Side-chain edits in a minibinder against a bacterial isoprenyl transferase

The target was a bacterial isoprenyl transferase, a type of enzyme that joins isoprene units into longer chains. Its sequence was: MRREVKAPNPHPSGATPPPIPADKVPHHVAIVMDGNGRWAKQRGLPRTAGHEAGEASLFDCVEGAIELGIGAISAYAFSTENWRRSPEEVRFLMGFNRDVIRRRRDEMHELGVRVRWAGRRPRLWRSVIKELEVAEELTKDNDVLTLTMCVNYGGRAEIADAAAAIAREVAAGRLKPDKVDEETVARFLDEPDMPDVDLFVRSSGENRTSNFLLWQSAYAELVFLDTLWPDFDRRQLWQACEEYASRQRRFGSA

The starting design was a 63-residue minibinder with this sequence: PPNVFRRSGDPEYLYQLFKNMTSEERRAAIRAFMGNDGTEEELEGLEELVLYQLEFRAREARR

Computed backbone of the complex, before any changes:
């Protein structure tokens, strides 16, 4: 059963989605939200101000993704490598992630967004996990767009956890070793129904994947923009999608 | 409380010192040297984080 959903808000600038043919719109876009610290430093502000300024960027991109017909967004909110940042920044990020999810989940639900979590439990605050699980349950039946929050995520960790789970199934006799293939590995990942990444976007001018969605992005187009994350909105997302469309040809059509 | 946050000293010693503290001793060290008096969850999170970071430093020093 589908309930009524809210249309995305227009961008304040009056910008509208570019005329990309529907068959050349990426279905799944992965986003590395980089540059909050640099943005703050350039302005003489603490790094926490950069993280705060970057909150609206993600949710503007979600609305712009809906407008363009994107089916899935995955956002790199907290990596397994981030545990080595200063204790002050880690504490801030834990509270910030909890609070962002709590502030935004009802609006995501109104838009018909399905919220998912990909990542590991160790060292996350219980309140962060709670808010992620509440958002998943609230939005579980939505189908306009899937937003995956990647919190305490690392691609190598995800693959290693899948390998361990496969090994347990083999040891239990429920899976034969010679039946393990790529589809098997995909089934044991954190979000097994996550589609492959079509377009991998990173803000802030760094040209690398940083352990994000390693399995799922194996064939992704990579687009790296110089824009710092707090300055990034649906217009930069659309720019990346235009680049994707110019590279892509749907198989069997031009 | 001992300053386990200092950059000098043997990383393995600092790790074992913090690991062998009680929870109240760890929180006292956190308050004294990081200036934090947060909620129960924040302090619990900082205990786990500092233990992880000290262990990581100790492992890196052995290499």
């Amino acid at each position: 059963m589908r309930r009524e959903v809210k249309a995305p808000n227009p961008h304040p600038s009056g910008a509208t989605p570019p005329p990309i043919p529907a068959d050349k719109v990426p279905h799944h876009v992965a986003i590395v939200m980089d540059g909050n610290g640099r943005w703050a430093k350039q302005r003489g502000l603490p790094r926490t101000a950069g993280h705060e300024a970057g909150e609206a960027s993600l949710f503007d991109c979600v609305e712009g993704a809906i407008e363009l017909g994107i089916g899935a967004i995955s956002a790199y909110a907290f990596s397994t490598e981030n545990w080595r940042r200063s204790p002050e920044e880690v504490r801030f990020l834990m509270g910030f992630n909890r609070d962002v999810i709590r502030r935004r989940r009802d609006e995501m639900h109104e838009l018909g967004v399905r919220v998912r979590w990909a990542g590991r439990r160790p060292r996350l605050w219980r309140s962060v996990i709670k808010e992620l699980e509440v958002a998943e349950e609230l939005t579980k039946d939505n189908d306009v767009l899937t937003l995956t929050m990647c919190v305490n995520y690392g691609g190598r960790a995800e693959i290693a956890d899948a390998a361990a789970a496969i090994a347990r199934e083999v040891a239990a006799g429920r899976l034969k070793p010679d039946k393990v293939d790529e589809e098997t590995v995909a089934r044991f990942l954190d979000e097994p129904d996550m589609p492959d990444v079509d377009l991998f976007v990173r803000s802030s001018g760094e040209n690398r994947t940083s352990n994000f969605l390693l399995w799922q992005s194996a064939y992704a187009e990579l687009v790296f923009l110089d824009t710092l994350w707090p300055d990034f909105d649906r217009r930069q997302l659309w720019q990346a999608c235009e680049e994707y469309a110019s590279r892509q040809r749907r198989f069997g059509s031009a | 409380p001992p300053n386990v946050f200092r950059r000098s000293g043997d990383p393995e010693y600092l790790y074992q010192l913090f690991k062998n503290m009680t929870s109240e001793e760890r929180r006292a060290a956190i308050r004294a040297f990081m200036g934090n008096d947060g909620t129960e969850e924040e302090l619990e999170g900082l205990e786990e984080l500092v233990l992880y970071q000290l262990e990581f430093r100790a492992r890196e020093a052995r290499r």

The site on the target spanned helix and loop residues in two stretches, T80 to R98 and R123 to S127. It was rich in arginine, with nonpolar surface supplied by W83, P87, V90 and W125 and an acidic side chain at E88. The binder faced it with helix 3, part of helix 2 and the loop between them. All structures and binding effects described here were computed, not measured, and may be mistaken. Each step made one edit to the current lead, meaning the best design up to that point, and was judged against it.

The first step, G45→N in helix 3 of the binder, reduced predicted binding. The glycine had only grazed target W125. Asparagine rested against that ring, but binder E41 lost its own contact with it. The added side chain may have crowded a spot where glycine let the helix sit close. The starting design remained the current lead.

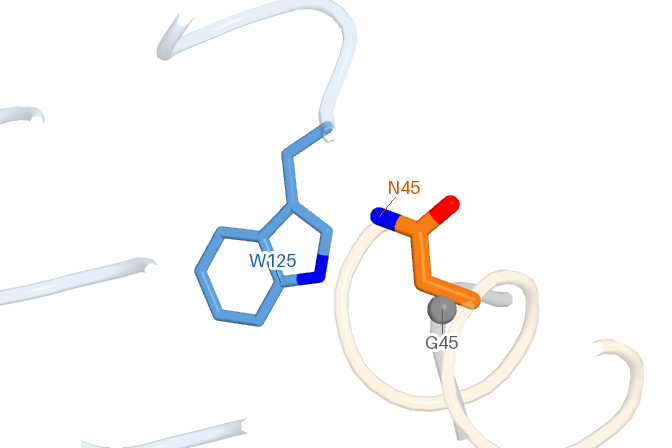
Binder edit G45→N beside target W125, with the old side chain in gray, the new one in orange and the target's residues in blue. In every panel, a dashed line is a polar contact in that particular model; the discussion ignores those that don't recur across predictions.

With E44→D, also in helix 3, predicted binding was weaker. The glutamate had formed a salt bridge with target R126, whereas aspartate held no lasting contact. Binder E41 also lost its hydrogen bond to the backbone of R126, although binder E48 came to touch target R123. Aspartate keeps the charge but is one carbon shorter, so reach was probably what it lacked. The edit was dropped.

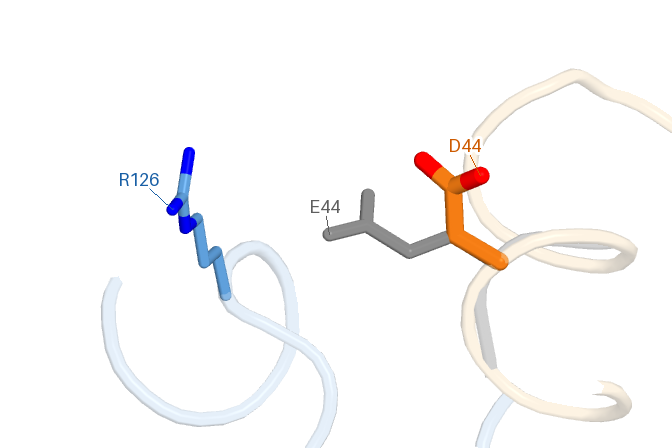
Binder edit E44→D with target R126.

Q53→D was predicted to impair binding severely and was set aside. From helix 3, the glutamine had hydrogen-bonded to the backbone of target W83 and R85. The aspartate variant could not be placed on the target with confidence. A glutamine amide can both donate and accept hydrogen bonds, and a shorter carboxylate that only accepts them was presumably a poor match for this piece of backbone.

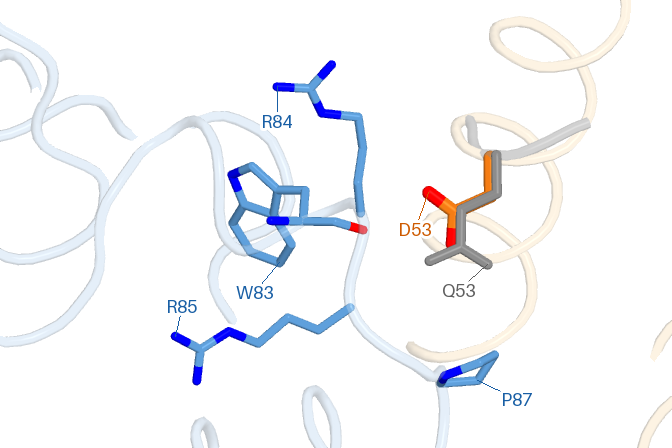
The Q53→D variant laid onto the earlier design's pose, with target W83, R84, R85 and P87.

The next step, E41→P, was far inferior by the score. The glutamate had lain against target W125 and S127, with hydrogen bonds to the backbone of R126 and S127 and to the S127 side chain. No reliable bound arrangement emerged with proline. Proline has no side-chain group to make those bonds, and its ring could also have altered the backbone of helix 3. E41 was kept.

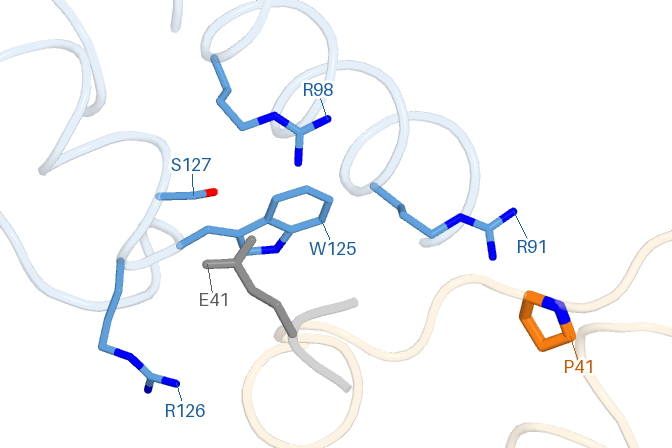
The E41→P variant laid onto the earlier design's pose, with target R91, R98, W125, R126 and S127.

Predicted binding was greatly reduced by E42→D, and the edit was discarded. This helix 3 glutamate had leaned on target W125, and with aspartate the binder's placement became uncertain. Since the charge was the same, the longer side chain may have been needed to cover the ring, or aspartate's lower helix propensity may have mattered. The W125 contact alone did not readily explain so large an effect.

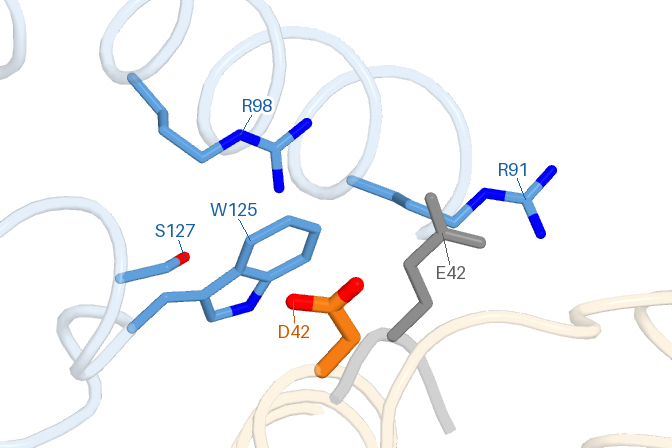
Binder edit E42→D among target R91, R98, W125 and S127.

R6→D, in a loop near the binder's N-terminus, improved predicted binding. Neither residue had a persistent contact with the target, and the only change elsewhere was that binder M34 came away from target P87, so the contacts did not explain the gain. One possibility was that a more negative binder suited the arginine-rich site at long range. The D6 variant became the current lead.

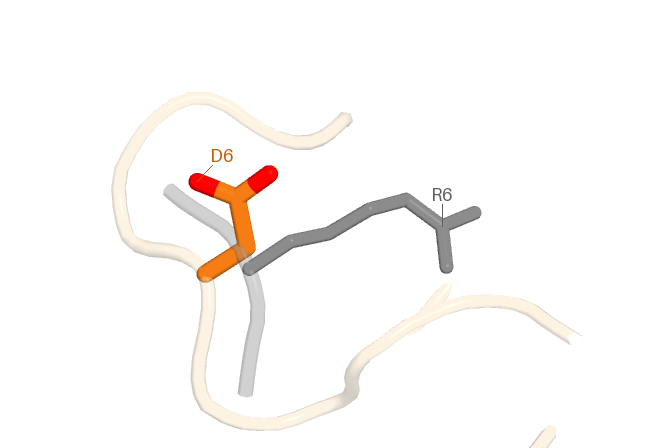
Binder edit R6→D, with no target residue near enough to be drawn.

The predicted effect of F33→R, in helix 2, was positive. Phenylalanine had set a nonpolar ring against target E88. Arginine formed a salt bridge with that glutamate and also lay along target P87, so it appeared to suit both the charged and the nonpolar neighbor. Binder M34 regained its contact with P87, while binder L46 lost contact with that proline and binder E41 lost a salt bridge to target R98. R33 was carried forward with D6.

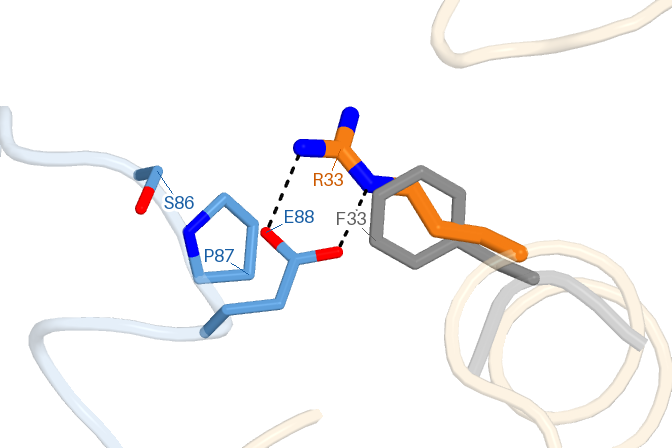
Binder edit F33→R next to target S86, P87 and E88.

After L49→G, predicted binding was much weaker. The leucine had reached from helix 3 into the nonpolar patch formed by target W83, P87 and V90, and without it no dependable complex was predicted. Glycine would have left the patch uncovered and made the helix more flexible, and either effect could have contributed. The current lead kept L49.

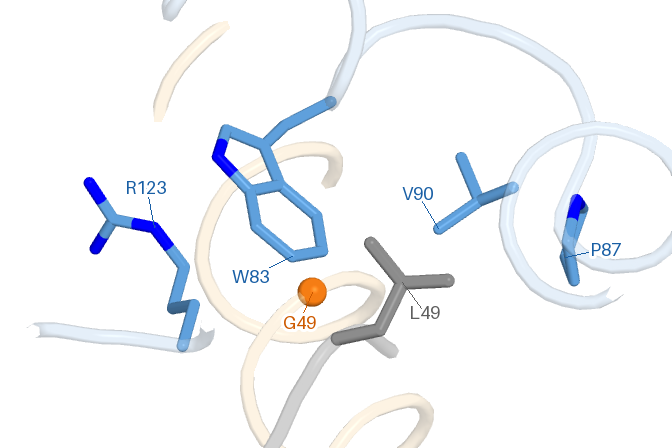
Binder edit L49→G facing target W83, P87, V90 and R123.

F5→V, in the binder's N-terminal loop, was inferior by the score and was not retained. Phenylalanine had just brushed target P87, and the smaller valine made no regular contact, although binder L46 now met P87. The ring may have helped enclose the edge of the interface or supported the binder's fold, but so faint a contact gave little basis for an explanation.

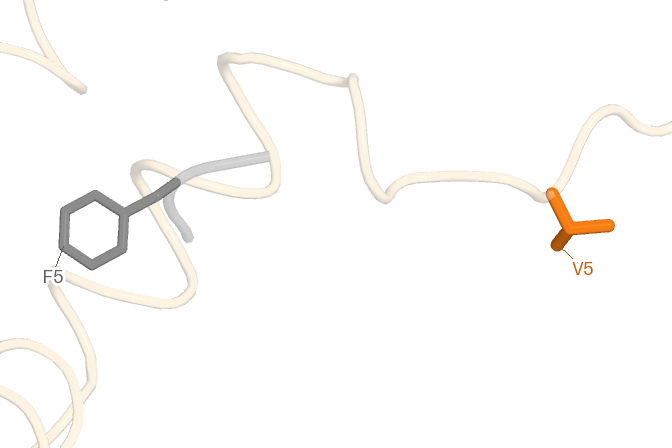
Binder edit F5→V, with the old binder laid onto the new pose and no target residue near enough to be drawn.

With G38→L, in the loop between helices 2 and 3, predicted binding was stronger. Glycine had not engaged the target in any steady way, whereas leucine settled against target R91. Binder L46 gave up its contact with R91, and binder E48 gained one with target R123. Arginine has a hydrocarbon stem beneath its charged tip, which plausibly made a good partner for leucine. L38 joined D6 and R33 in the current lead.

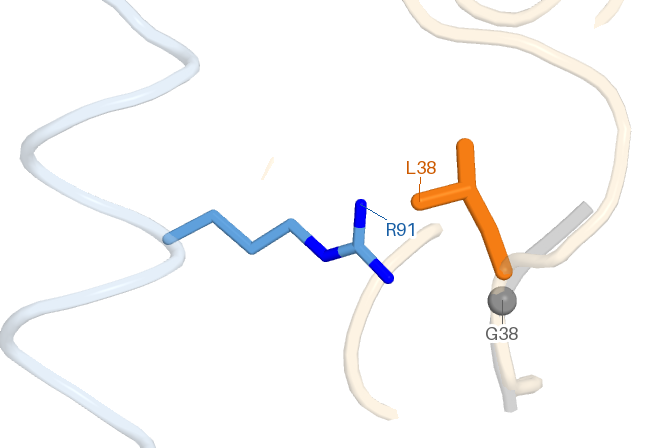
Binder edit G38→L with target R91.

F56→Y left predicted binding essentially unchanged. Both rings lay against target R84 from helix 3, and the added hydroxyl found no new partner. The contact seemed to rely on the aromatic face that the two residues share, a common partner for arginine. The current lead kept F56.

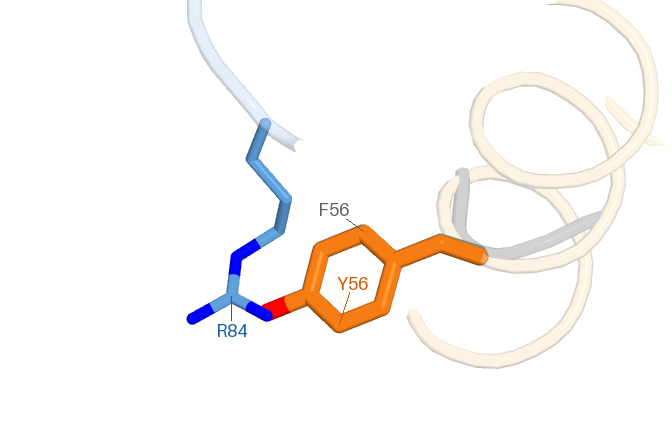
Binder edit F56→Y alongside target R84.

L38→W had a strongly negative predicted effect. Tryptophan touched target R91 as leucine had, but binder R33 lost both its salt bridge to target E88 and its contact with P87, and binder M34 parted from R91. A new hydrogen bond from binder E48 to the backbone of target R123 did not compensate. The bulky indole probably pushed helix 2 away from the site, and leucine stayed in place.

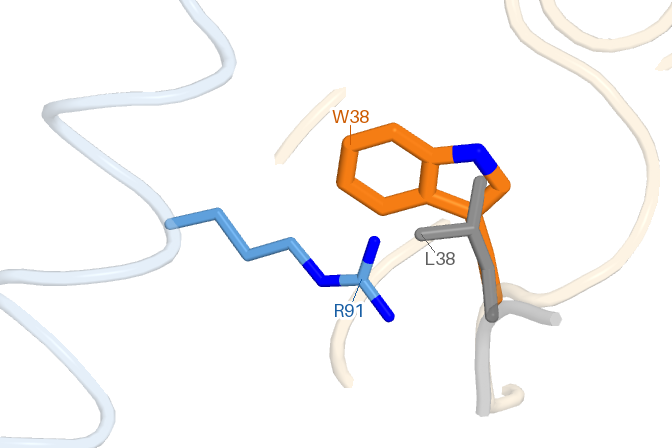
Binder edit L38→W with target R91.

The step L49→M was predicted to impair binding and was not carried forward. Methionine met the same target residues as leucine, namely W83, P87 and V90, so the contacts did not account for the difference. Branched leucine may have fitted the patch more snugly, while the more flexible methionine had more freedom to lose on binding.

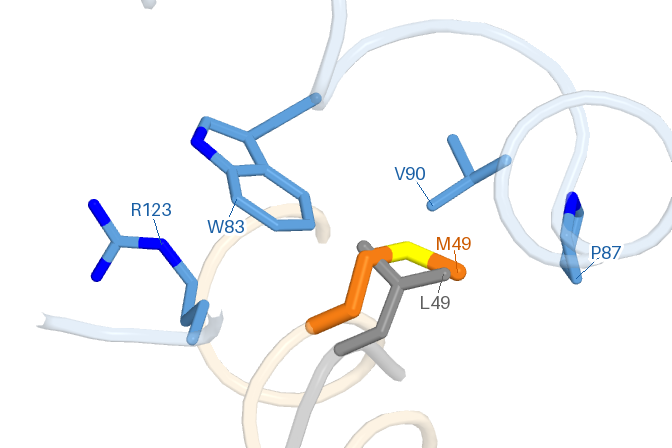
Binder edit L49→M facing target W83, P87, V90 and R123.

Predicted binding was reduced by Y52→D in helix 3. Tyrosine had rested against target W83 and R123. Aspartate formed a salt bridge with R123 but no longer reached W83, and binder L46 picked up a contact with target P87. The charge pair was apparently worth less than a broad ring touching both target side chains. The edit was dropped.

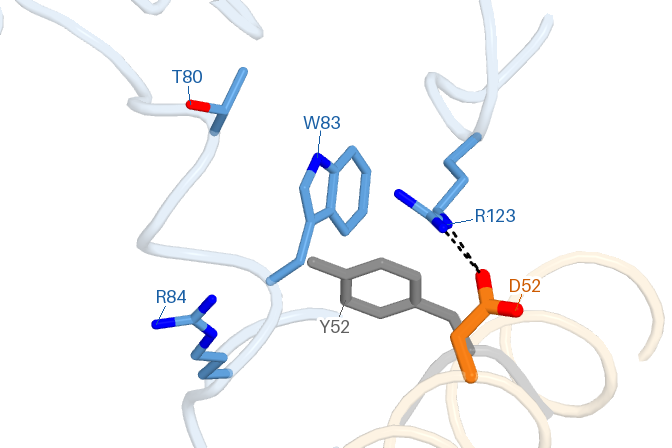
Binder edit Y52→D among target T80, W83, R84 and R123.

At the same position, Y52→Q was inferior to the current lead by the score. Glutamine stayed against target R123 and hydrogen-bonded to it, and binder L46 again met target P87. Like aspartate, however, glutamine lacked the contact with target W83. This shared loss suggested that tyrosine's value lay partly in covering the tryptophan, and Y52 was retained.

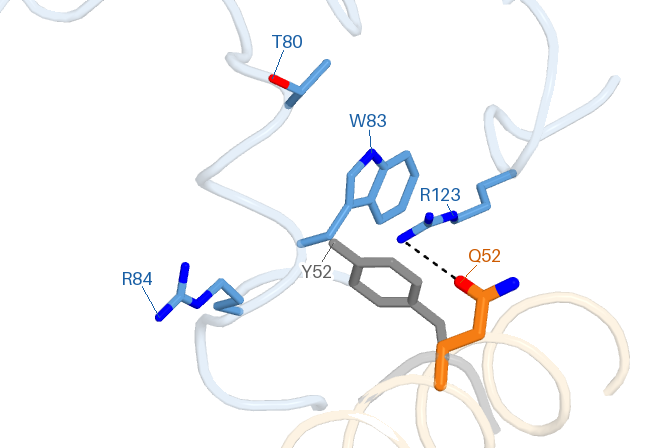
Binder edit Y52→Q among target T80, W83, R84 and R123.

R33→I gave weaker predicted binding and was set aside. Isoleucine kept neither arginine's salt bridge with target E88 nor its contact with P87. Binder F5 and L46 came up against P87 instead, while binder M34 lost touch with target R91. A short, branched, uncharged side chain seemed unable to span the gap from helix 2.

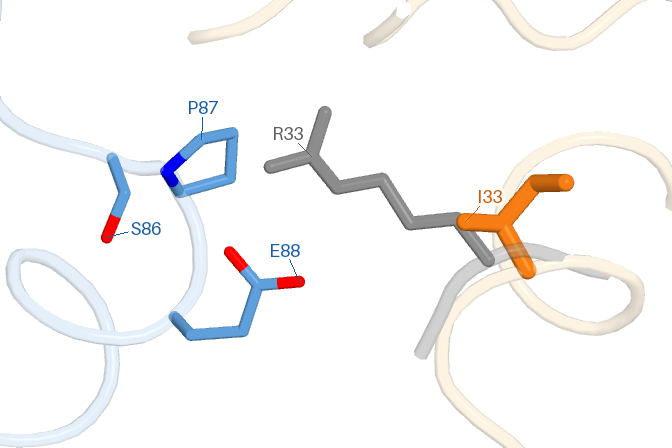
Binder edit R33→I next to target S86, P87 and E88.

For R33→A, the predicted effect was negative. Alanine lost arginine's hold on target P87 and E88, and binder M34 again separated from target R91. Binder E41 gained a salt bridge to target R98 and binder L46 a contact with P87, without making up the difference. Taken with phenylalanine and isoleucine, this pointed to a preference for length combined with positive charge. R33 stayed.

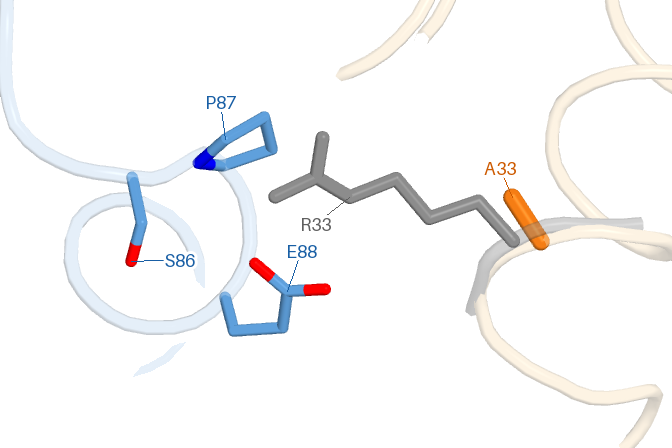
Binder edit R33→A next to target S86, P87 and E88.

L49→W greatly reduced predicted binding and was discarded. Tryptophan kept leucine's contacts with target W83, P87 and V90 and added a hydrogen bond to the W83 backbone. Binder F5 also reached P87, and binder E48 hydrogen-bonded to the backbone of target R123. However, binder Q53 lost its hydrogen bond to the backbone of target R85. The large ring likely overfilled the patch and disturbed the neighboring helical turn, at a cost the added contacts could not repay.

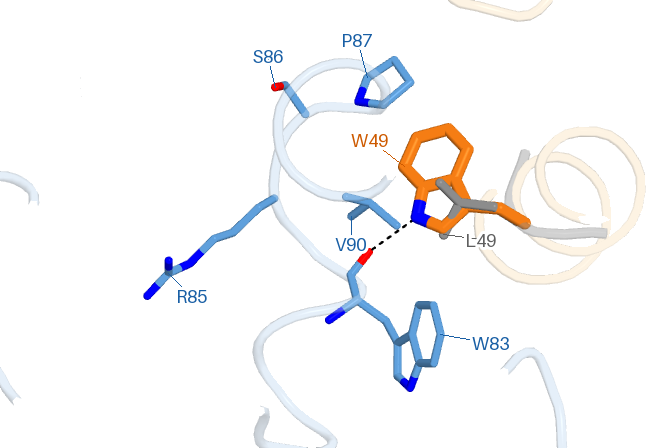
Binder edit L49→W with target W83, R85, S86, P87 and V90.

The best design overall carried R6→D, F33→R and G38→L. Its predicted binding was far stronger than that of the starting design, and its interface was modelled with confidence. Its sequence was: PPNVFDRSGDPEYLYQLFKNMTSEERRAAIRARMGNDLTEEELEGLEELVLYQLEFRAREARR

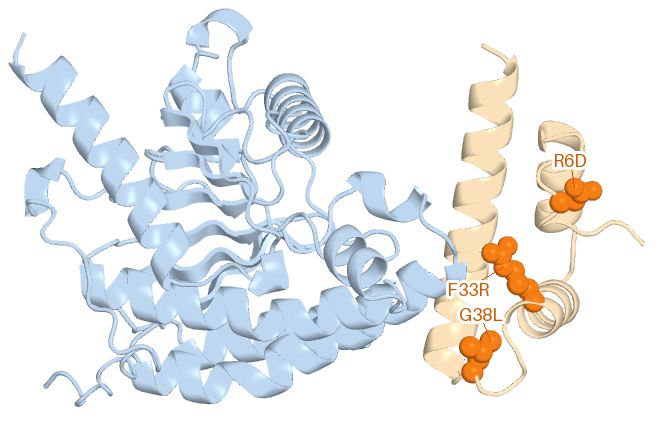
The whole final complex, with the target in pale blue, the binder in pale orange and the side chains that differ from the start as orange spheres.

The predictions favored an interface carried mainly by the binder's helix 3. At its center, position 49 did best with leucine, a medium-sized branched side chain, against target W83, P87 and V90. Position 52 favored an aromatic ring across target W83 and R123, and position 56 accepted either phenylalanine or tyrosine against target R84. Long polar side chains were favored around them: binder Q53 for the backbone of target W83 and R85, binder E41 for target W125 to S127, and binder E44 for target R126. Binder E42 touched target W125 and, in the final design, formed a salt bridge with target R91.

Outside that helix, the predictions favored arginine at binder position 33 for target P87 and E88, and leucine at 38 for target R91. Aspartate was preferred to arginine at binder position 6, and phenylalanine to valine at 5, for reasons the contacts left unclear. The predictions argued against aspartate at binder positions 42, 44 and 53, proline at 41, asparagine in place of G45, small polar residues at 52 and nonpolar residues at 33. They also disfavored glycine or methionine at 49 and tryptophan at either 38 or 49. Although the site was rich in arginine, an acidic side chain at the interface was not enough in itself, and reach and shape appeared to matter as much as charge.